The site on this target, a ribonuclease P protein component from the Patescibacteria group, posed a problem of mixed chemistry. Along one helix, the charged Lys104, Lys107 and Glu111 lay among the nonpolar Ile108 and the polar Gln112, followed by a C-terminal tail carrying Phe116 and more lysines. A binder had to cover greasy surface without burying charges unpaired. All structures and outcomes reported here were computed, and none came from an assay.

Target sequence: MLPRLYRLKKKSDFNRLLKNGINSRYFNESLSIKFIGRIESQENSRFGFLVAKKYFKKATLRNKIRRKLRELIGQKLSLIKPGNDIVLIAKPGIENKKSIEIDKSLKIILEQAMLFKTQTK

Starting nanobody, numbered sequentially along the chain: DVQLVESGGGVVQPGGSLRLSCVASGYTSDFLTRGWYRQAPGKEREKVAHIYYNGEIEYADSAKGRFTISRDESKNTVYLQMNSLRPEDTAAYYCRAVALDTLEIYWGQGTLVTVSS

This is the structural model for those sequences.
């Protein structure tokens, strides 16, 4: 589950991020990502999930995909850098993937975007 | 615990080649990411190359066309083939790995590469 504190809530913020996706456009077979850093922010990163009606015709399917992505992000929140607004974009075919396949794709795209925290061993 | 041990560094003339190796040992079964970073004296540590679990590869612009990352899973080893070396490639080279399941980040101790005439 993804707490509300970590969600992009306003449509305007969501749309601004999509238009201004200035940091990265990493993608793989299931997902793509856009994100933008907030200046001097120690606040939690916020997540949006784009599941386009163009590719996913049933609302129940779109809601299922959003729930899955929120669940998987929620499992990783403590490991994700603060201070970013992030949108995850579902690609056609994700509806046919097992949760573990989606999770691996999510881990790779977050790592490619360098969005995991630096850790001292 | 995962341990990463680099080897293959040394002194080489400009235009020369070196092959770095990084052997992983410990309880980690799979890595999300393995790669190479470098740090020149007085500079920040910078990415050189990544290889991901799914086989995708990324290079820094400074490495493209000269360096090749590869892996041998039977030896749990990642390599960096460095060709056409330049004095600006002089640095300590560090292996980096990210555990697939925990996302924990591991670093090796580094191997020194010196490119000078």
């Amino acid at each position: 589950m993804l707490p509300r504190l970590y969600r992009l809530k306003k449509k305007s913020d969501f749309n601004r991020l999509l238009k201004n996706g200035i940091n990265s456009r990493y993608f793989n077979e299931s997902l793509s990502i856009k994100f933008i850093g907030r200046i001097e922010s120690q606040e939690n990163s916020r997540f949006g999930f784009l599941v386009a009606k163009k590719y996913f015709k049933k609302a129940t399917l779109r809601n299922k995909i959003r729930r899955k992505l929120r669940e998987l992000i929620g499992q990783k929140l403590s490991l994700i850098k603060p201070g970013n607004d992030i949108v995850l974009i579902a690609k056609p075919g994700i509806e046919n993937k097992k949760s573990i396949e989606i999770d691996k794709s999510l881990k790779i795209i977050l790592e490619q975007a360098m969005l995991f925290k630096t850790q001292t061993k | 615990d995962v341990q990463l041990v680099e080897s293959g560094g040394g002194v080489v003339q400009p235009g020369g080649s070196l092959r770095l190796s990084c052997v992983a040992s410990g309880y980690t079964s799979d890595f999300l990411t393995r790669g190479w970073y470098r740090q020149a004296p007085g500079k920040e540590r910078e990415k050189v190359a990544h290889i991901y679990y799914n086989g995708e590869i990324e290079y820094a612009d400074s490495a493209k066309g000269r360096f090749t990352i590869s892996r041998d899973e039977s030896k749990n080893t990642v390599y960096l083939q460095m060709n056409s070396l330049r004095p600006e490639d002089t640095a300590a080279y560090y292996c980096r790995a990210v555990a697939l399941d925990t996302l924990e980040i591991y670093w090796g101790q580094g191997t020194l590469v010196t490119v000078s005439s």

The nanobody met the site with all three binding loops, CDR1 to CDR3. Each design was made from, and compared with, the best design so far. All substitutions refer to the binder.

## Design 1: CDR1 and CDR3

Before L32Y/R96K/V98N/T102L, binder Leu32 rested on target Lys107, Ile108 and Glu111, and Arg96 formed a salt bridge with that glutamate. Val98 and Thr102 only grazed target Glu111 and Leu79, respectively. The substitutions probably left the binder holding the target far less tightly. No reliable complex emerged. Crowding at position 32 or a weakened salt bridge could have been responsible, but the changes were not separated.

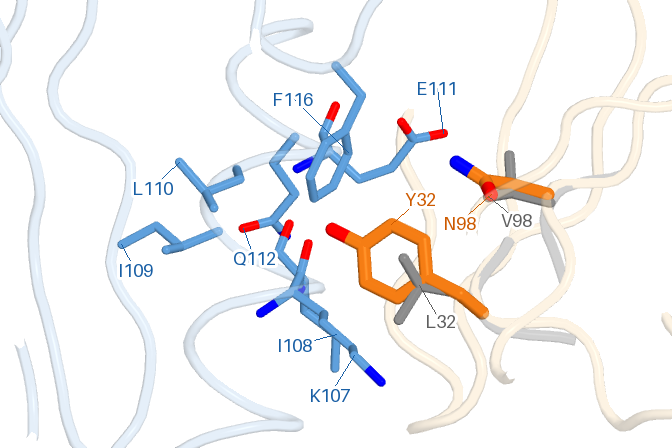
L32Y and V98N overlaid on the earlier pose near target Lys107, Ile108 and Glu111, with old side chains gray, new ones orange and target residues blue. Only one of the repeated predictions is pictured each time, with dashes for its possible hydrogen bonds; the text follows the consensus of the predictions, so the two can differ.

## Design 2: CDR2 and CDR3

In Y53H/D101S/E104Y/I105V, the replaced Tyr53 had packed against and hydrogen-bonded to target Lys104. Binder Asp101 had brushed target Lys107, while Glu104 and Ile105 had skimmed the tail. Predicted binding held steady, and the starting design was kept. His53 retained little contact, whereas Tyr104 settled against target Lys121, so a loss and a gain may have cancelled.

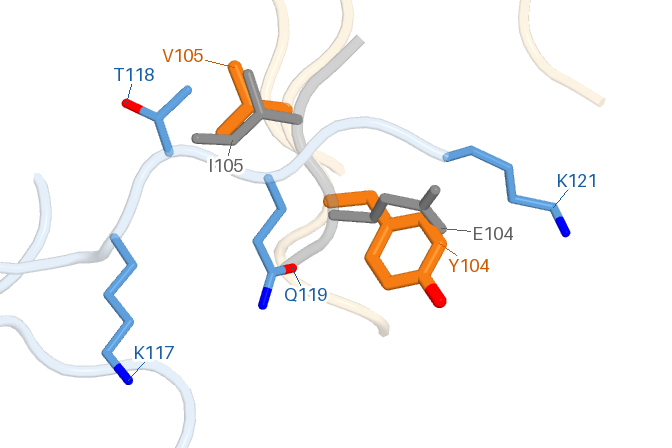
I105V and E104Y beside target Lys117, Thr118, Gln119 and Lys121.

## Design 3: positions 50 and 100

H50M/L100D replaced His50, in faint contact with target Glu111 and Met114, and Leu100, whose backbone hydrogen-bonded to target Lys107. This design likely ranked far below the starting design as a binder. Its position on the target was uncertain. Aspartate could offer the same backbone, suggesting that nonpolar bulk mattered at position 100, although H50M may have contributed.

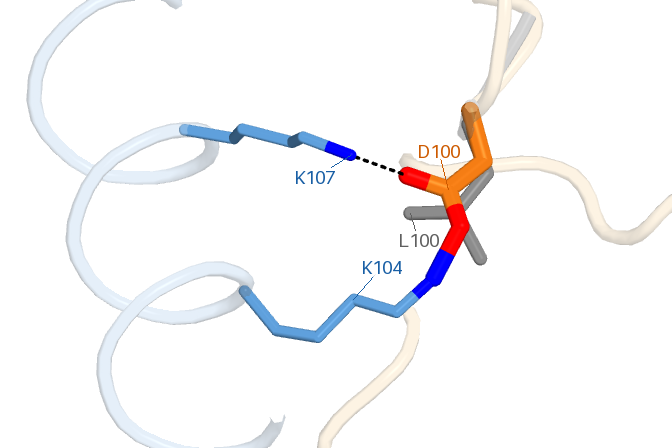
L100D with target Lys104 and Lys107.

## Design 4: positions 98 and 105

V98G/I105V trimmed two side chains that lay lightly on the target, Val98 at Glu111 and Ile105 along Lys117 to Gln119. The pair probably weakened binding, and no dependable pose was found. Such slight contacts did not explain the loss, though glycine may have loosened CDR3.

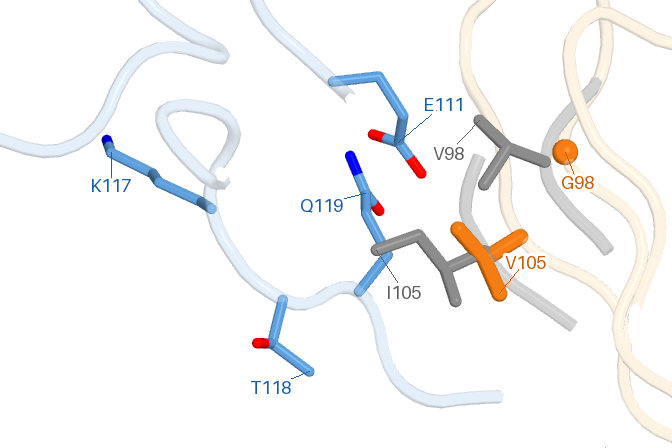
I105V and V98G near target Glu111 and Lys117 to Gln119.

## Design 5: positions 32 and 103

L32Q/L103Y exchanged two binder leucines, Leu32 on the target helix and Leu103 against target Leu79, Lys107 and Phe116. Predicted binding deteriorated sharply, leaving no credible binding mode. Both sites plausibly favored compact nonpolar groups over a polar amide or a bulky phenol, but their shares of the loss were unknown.

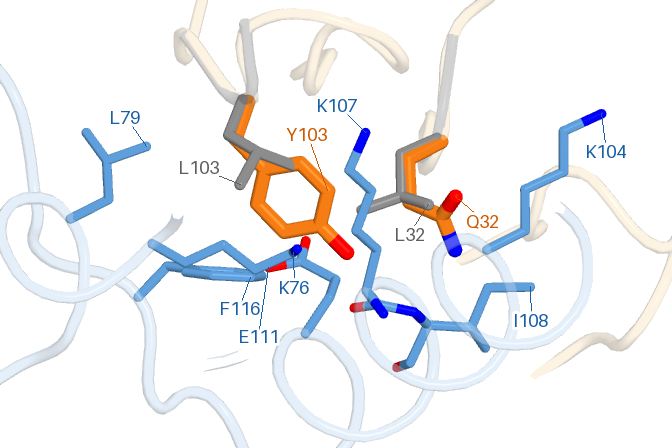
L103Y and L32Q overlaid on the earlier pose among target Leu79, Lys107, Ile108, Glu111 and Phe116.

## Design 6: position 101

D101E lengthened an acidic side chain that just reached target Lys107. The design likely ranked alongside the starting design as a binder and was not adopted. Glu101 was equally marginal, so the extra methylene apparently produced no useful ion pair.

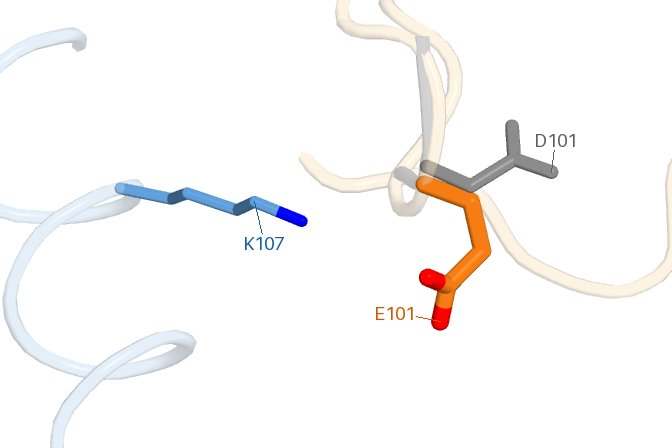
D101E next to target Lys107.

## Design 7: position 32

L32F alone placed an aromatic ring where leucine had fitted against target Lys107, Ile108 and Glu111. It probably left the binder gripping the target much less tightly, and the complex could not be modelled with confidence. Since phenylalanine is also nonpolar, leucine's size and branched shape seemed to matter as well as its hydrophobicity.

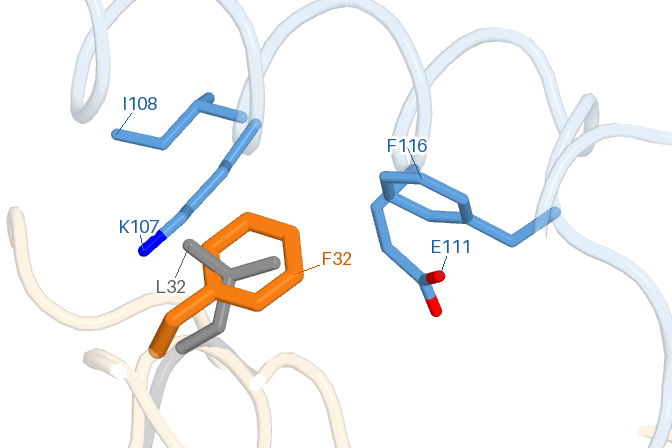
L32F with target Lys107, Ile108, Glu111 and Phe116.

## Design 8: position 98

V98R introduced a long, basic side chain where valine had scarcely met target Glu111. Predicted binding improved, and this became the best design so far. Arg98 formed a salt bridge with target Glu111, packed against it and Phe116, and hydrogen-bonded to the backbone of target Lys117. Its reach and multiple hydrogen-bond donors presumably let it engage helix and tail together.

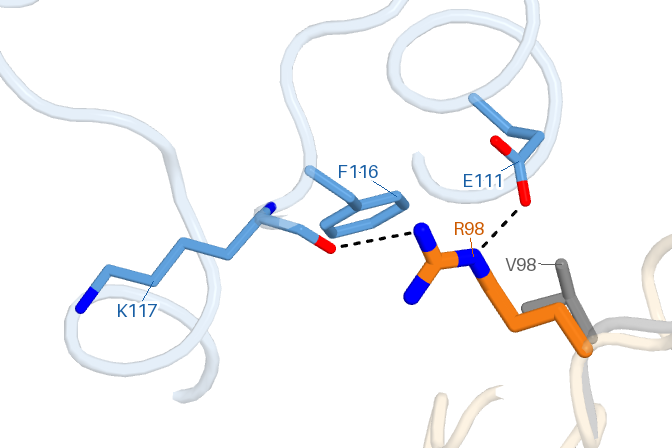
V98R with target Glu111, Phe116 and Lys117.

## Design 9: positions 54 and 98

N54L/R98L put leucines in place of Asn54, which lay against target Ile108, and Arg98, which linked target Glu111 to the tail. The design likely ranked far below the best design so far as a binder, and it lacked a trustworthy pose. Leucine could supply neither arginine's salt bridge nor its hydrogen bond, a plausible cause, though N54L was not tested alone.

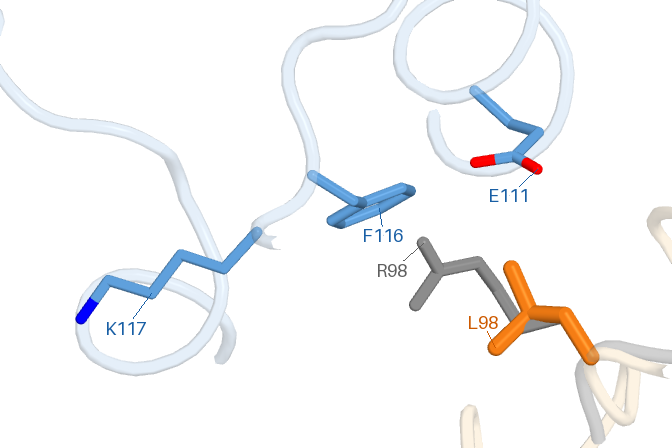
R98L with target Glu111, Phe116 and Lys117.

## Design 10: positions 53 and 98

Y53D/R98E substituted acids for Tyr53, whose starting partner was target Lys104, and Arg98, which paired with target Glu111. Binding was probably much weaker, and no convincing complex formed. Glu98 would be expected to repel target Glu111, and losing the Tyr53 ring may have added to the cost.

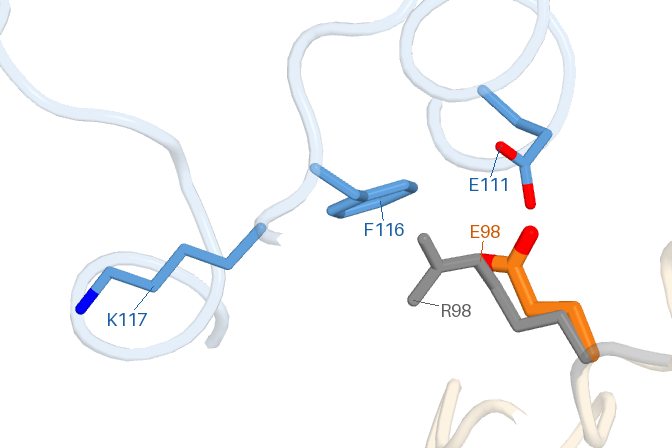
R98E overlaid on the earlier pose near target Glu111, Phe116 and Lys117.

## Design 11: positions 52 and 58

Y52F/E58Q removed the hydroxyl of Tyr52, then resting on target Glu111 and Gln112, and the charge of Glu58, which touched target Tyr26. The predicted result was stronger binding, and both substitutions were carried forward. Phe52 also contacted target Ile108, while Gln58 packed on target Gln112 and hydrogen-bonded to its backbone. A less polar ring may have suited the helix, and an amide can donate a hydrogen bond where a carboxylate cannot. Either change could have supplied the gain.

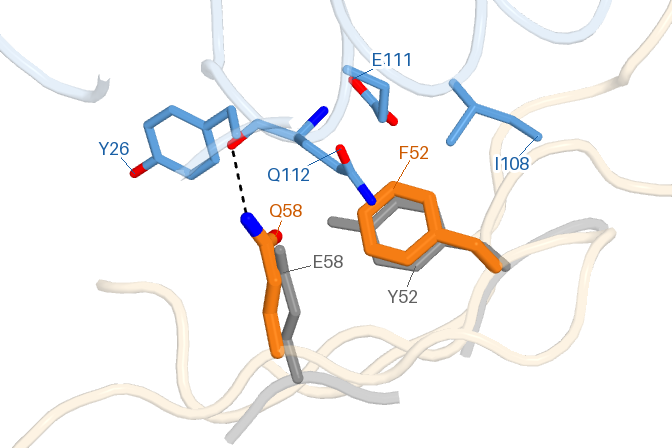
Y52F and E58Q with target Tyr26, Ile108, Glu111 and Gln112.

## Design 12: all three loops

L32F/F52L/R98L/I105F altered Leu32 and Phe52 on the target helix, Arg98 at target Glu111 and the tail, and Ile105, by then against target Thr118. The design likely ranked far below the best design so far as a binder. No pose was well supported. L32F had been damaging alone and Arg98's charge was gone, so little could be inferred about F52L or I105F.

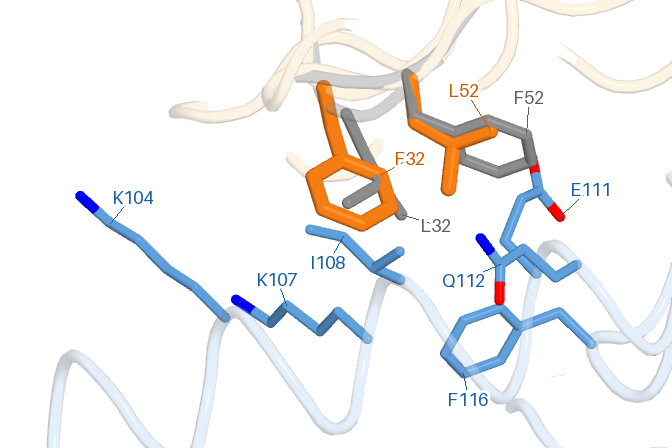
L32F and F52L overlaid on the earlier pose near target Lys107, Ile108, Glu111 and Gln112.

## Design 13: CDR2 and CDR3

Before E56Q/I57L/E104V/I105V, binder Glu56 hydrogen-bonded to target Gln112 and Ile105 lay on target Thr118, while Ile57 and Glu104 had no consistent partner. The set probably tightened binding, and it became the best design so far. Gln56 kept its bond and added another to the backbone of target Phe27. Val104 packed against target Lys121, and Val105 made a main-chain hydrogen bond with target Gln119. Leu57 still had no regular contact. The new backbone bonds may have helped, but no single substitution could be credited, and I105V had also appeared in designs that did not improve.

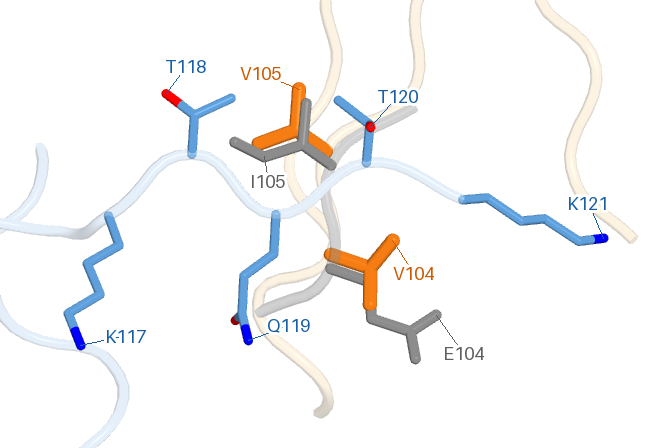
I105V and E104V along target Lys117 to Lys121.

## Design 14: positions 32 and 101

L32K/D101W replaced Leu32, seated on target Lys107, Ile108 and Glu111, and Asp101, at the fringe of Lys107. Predicted binding deteriorated greatly, with no reliable placement. Lys32 would have brought positive charge next to target Lys107 and Ile108, and the large Trp101 may also have interfered.

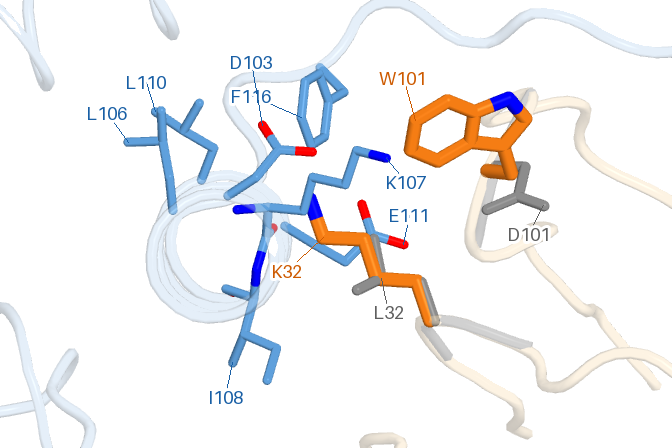
D101W and L32K overlaid on the earlier pose near target Asp103, Lys107, Ile108 and Glu111.

## Design 15: position 98

R98Y alone exchanged the arginine that contacted target Glu111, Phe116 and the Lys117 backbone. The design likely ranked far below the best design so far as a binder. Tyr98 still packed on target Glu111 and Phe116, but the salt bridge and backbone bond vanished, and binder Thr33 lost its hold on Glu111. Packing alone apparently could not replace this polar network.

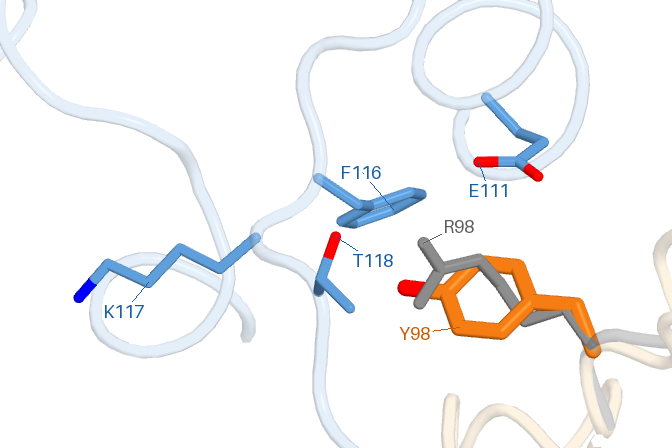
R98Y with target Glu111, Phe116, Lys117 and Thr118.

## Design 16: positions 54 and 98

N54F/R98Y put aromatic rings in place of Asn54, on target Ile108, and Arg98, between target Glu111 and the tail. Binding was probably far weaker. Both rings kept the old packing partners, but the binder shifted. It gained hydrogen bonds to target Lys104 and Lys107, while Gln56 and Gln58 lost theirs to the target backbone and Phe52 left target Ile108. The gains seemingly did not make up for the missing arginine.

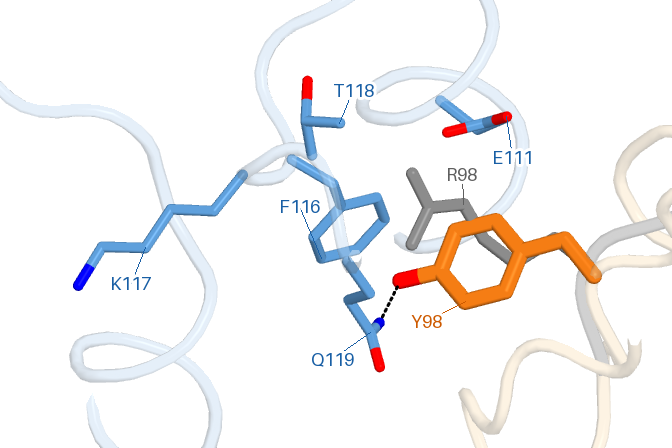
R98Y with target Glu111 and Phe116 to Gln119.

## Design 17: position 33

T33R replaced a small threonine that packed against and hydrogen-bonded to target Glu111. Predicted binding deteriorated. Arg33 formed a salt bridge with that glutamate and reached target Met114, but binder Phe52 left target Ile108 and Val105 lost its bond to target Gln119. With binder Arg96 and Arg98 already serving Glu111, another arginine may have added more crowding than attraction.

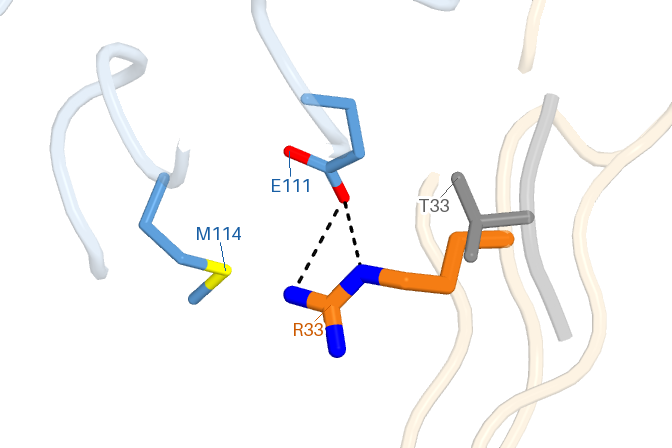
T33R with target Glu111 and Met114.

## Design 18: positions 100 and 103

L100Y/L103V changed Leu100, which lay on target Lys104 and bonded through its backbone to Lys107, and Leu103, which met target Leu79, Lys107 and Phe116. The design likely ranked below the best design so far as a binder. Tyr100 kept those contacts and added packing on target Lys107, which the shorter Val103 no longer reached. The contacts did not clearly explain the decline, though valine may have underfilled its site.

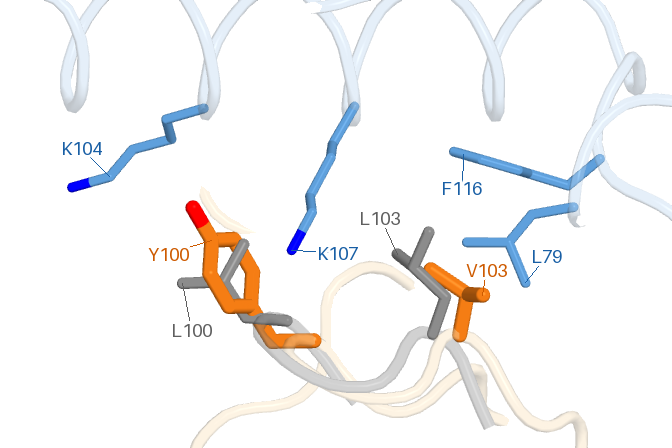
L103V and L100Y with target Leu79, Lys104, Lys107 and Phe116.

## What the predictions favored

The best design overall was design 13, carrying Y52F/E56Q/I57L/E58Q/V98R/E104V/I105V. It was predicted to bind far better than the starting nanobody, with a confidently modelled interface.

Final sequence: DVQLVESGGGVVQPGGSLRLSCVASGYTSDFLTRGWYRQAPGKEREKVAHIFYNGQLQYADSAKGRFTISRDESKNTVYLQMNSLRPEDTAAYYCRARALDTLVVYWGQGTLVTVSS

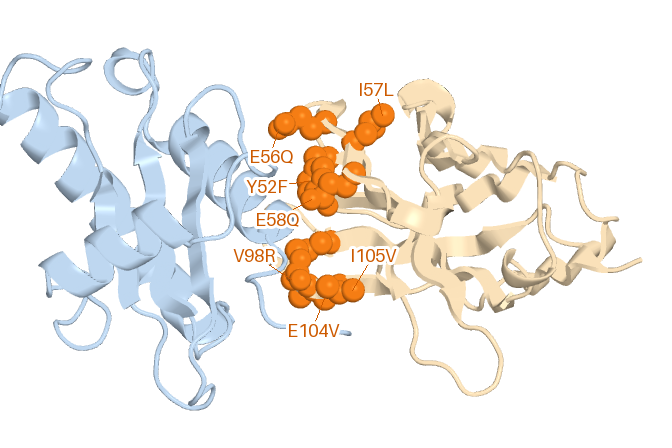
The final complex, with the target pale blue, the binder pale orange and side chains that differ from the start as orange spheres.

The predictions favored surrounding target Glu111 with a small hydrogen-bonding residue, Thr33, and two arginines, Arg96 and Arg98, the latter also reaching the tail backbone. Around this polar center they favored well-fitted nonpolar groups: binder Leu32 and Phe52 over target Ile108, Leu100 against target Lys104, and Leu103 between target Leu79 and Phe116. At the edges, with evidence only from combined substitutions, they favored glutamines at binder positions 56 and 58 to bond with the target backbone, and valines at 104 and 105 along the tail.

The changes to avoid were replacing Leu32, even with a nonpolar ring, removing the positive charge of Arg98, and crowding Glu111 with another arginine at position 33. Less certainly, the predictions also argued against altering Leu100 or Leu103.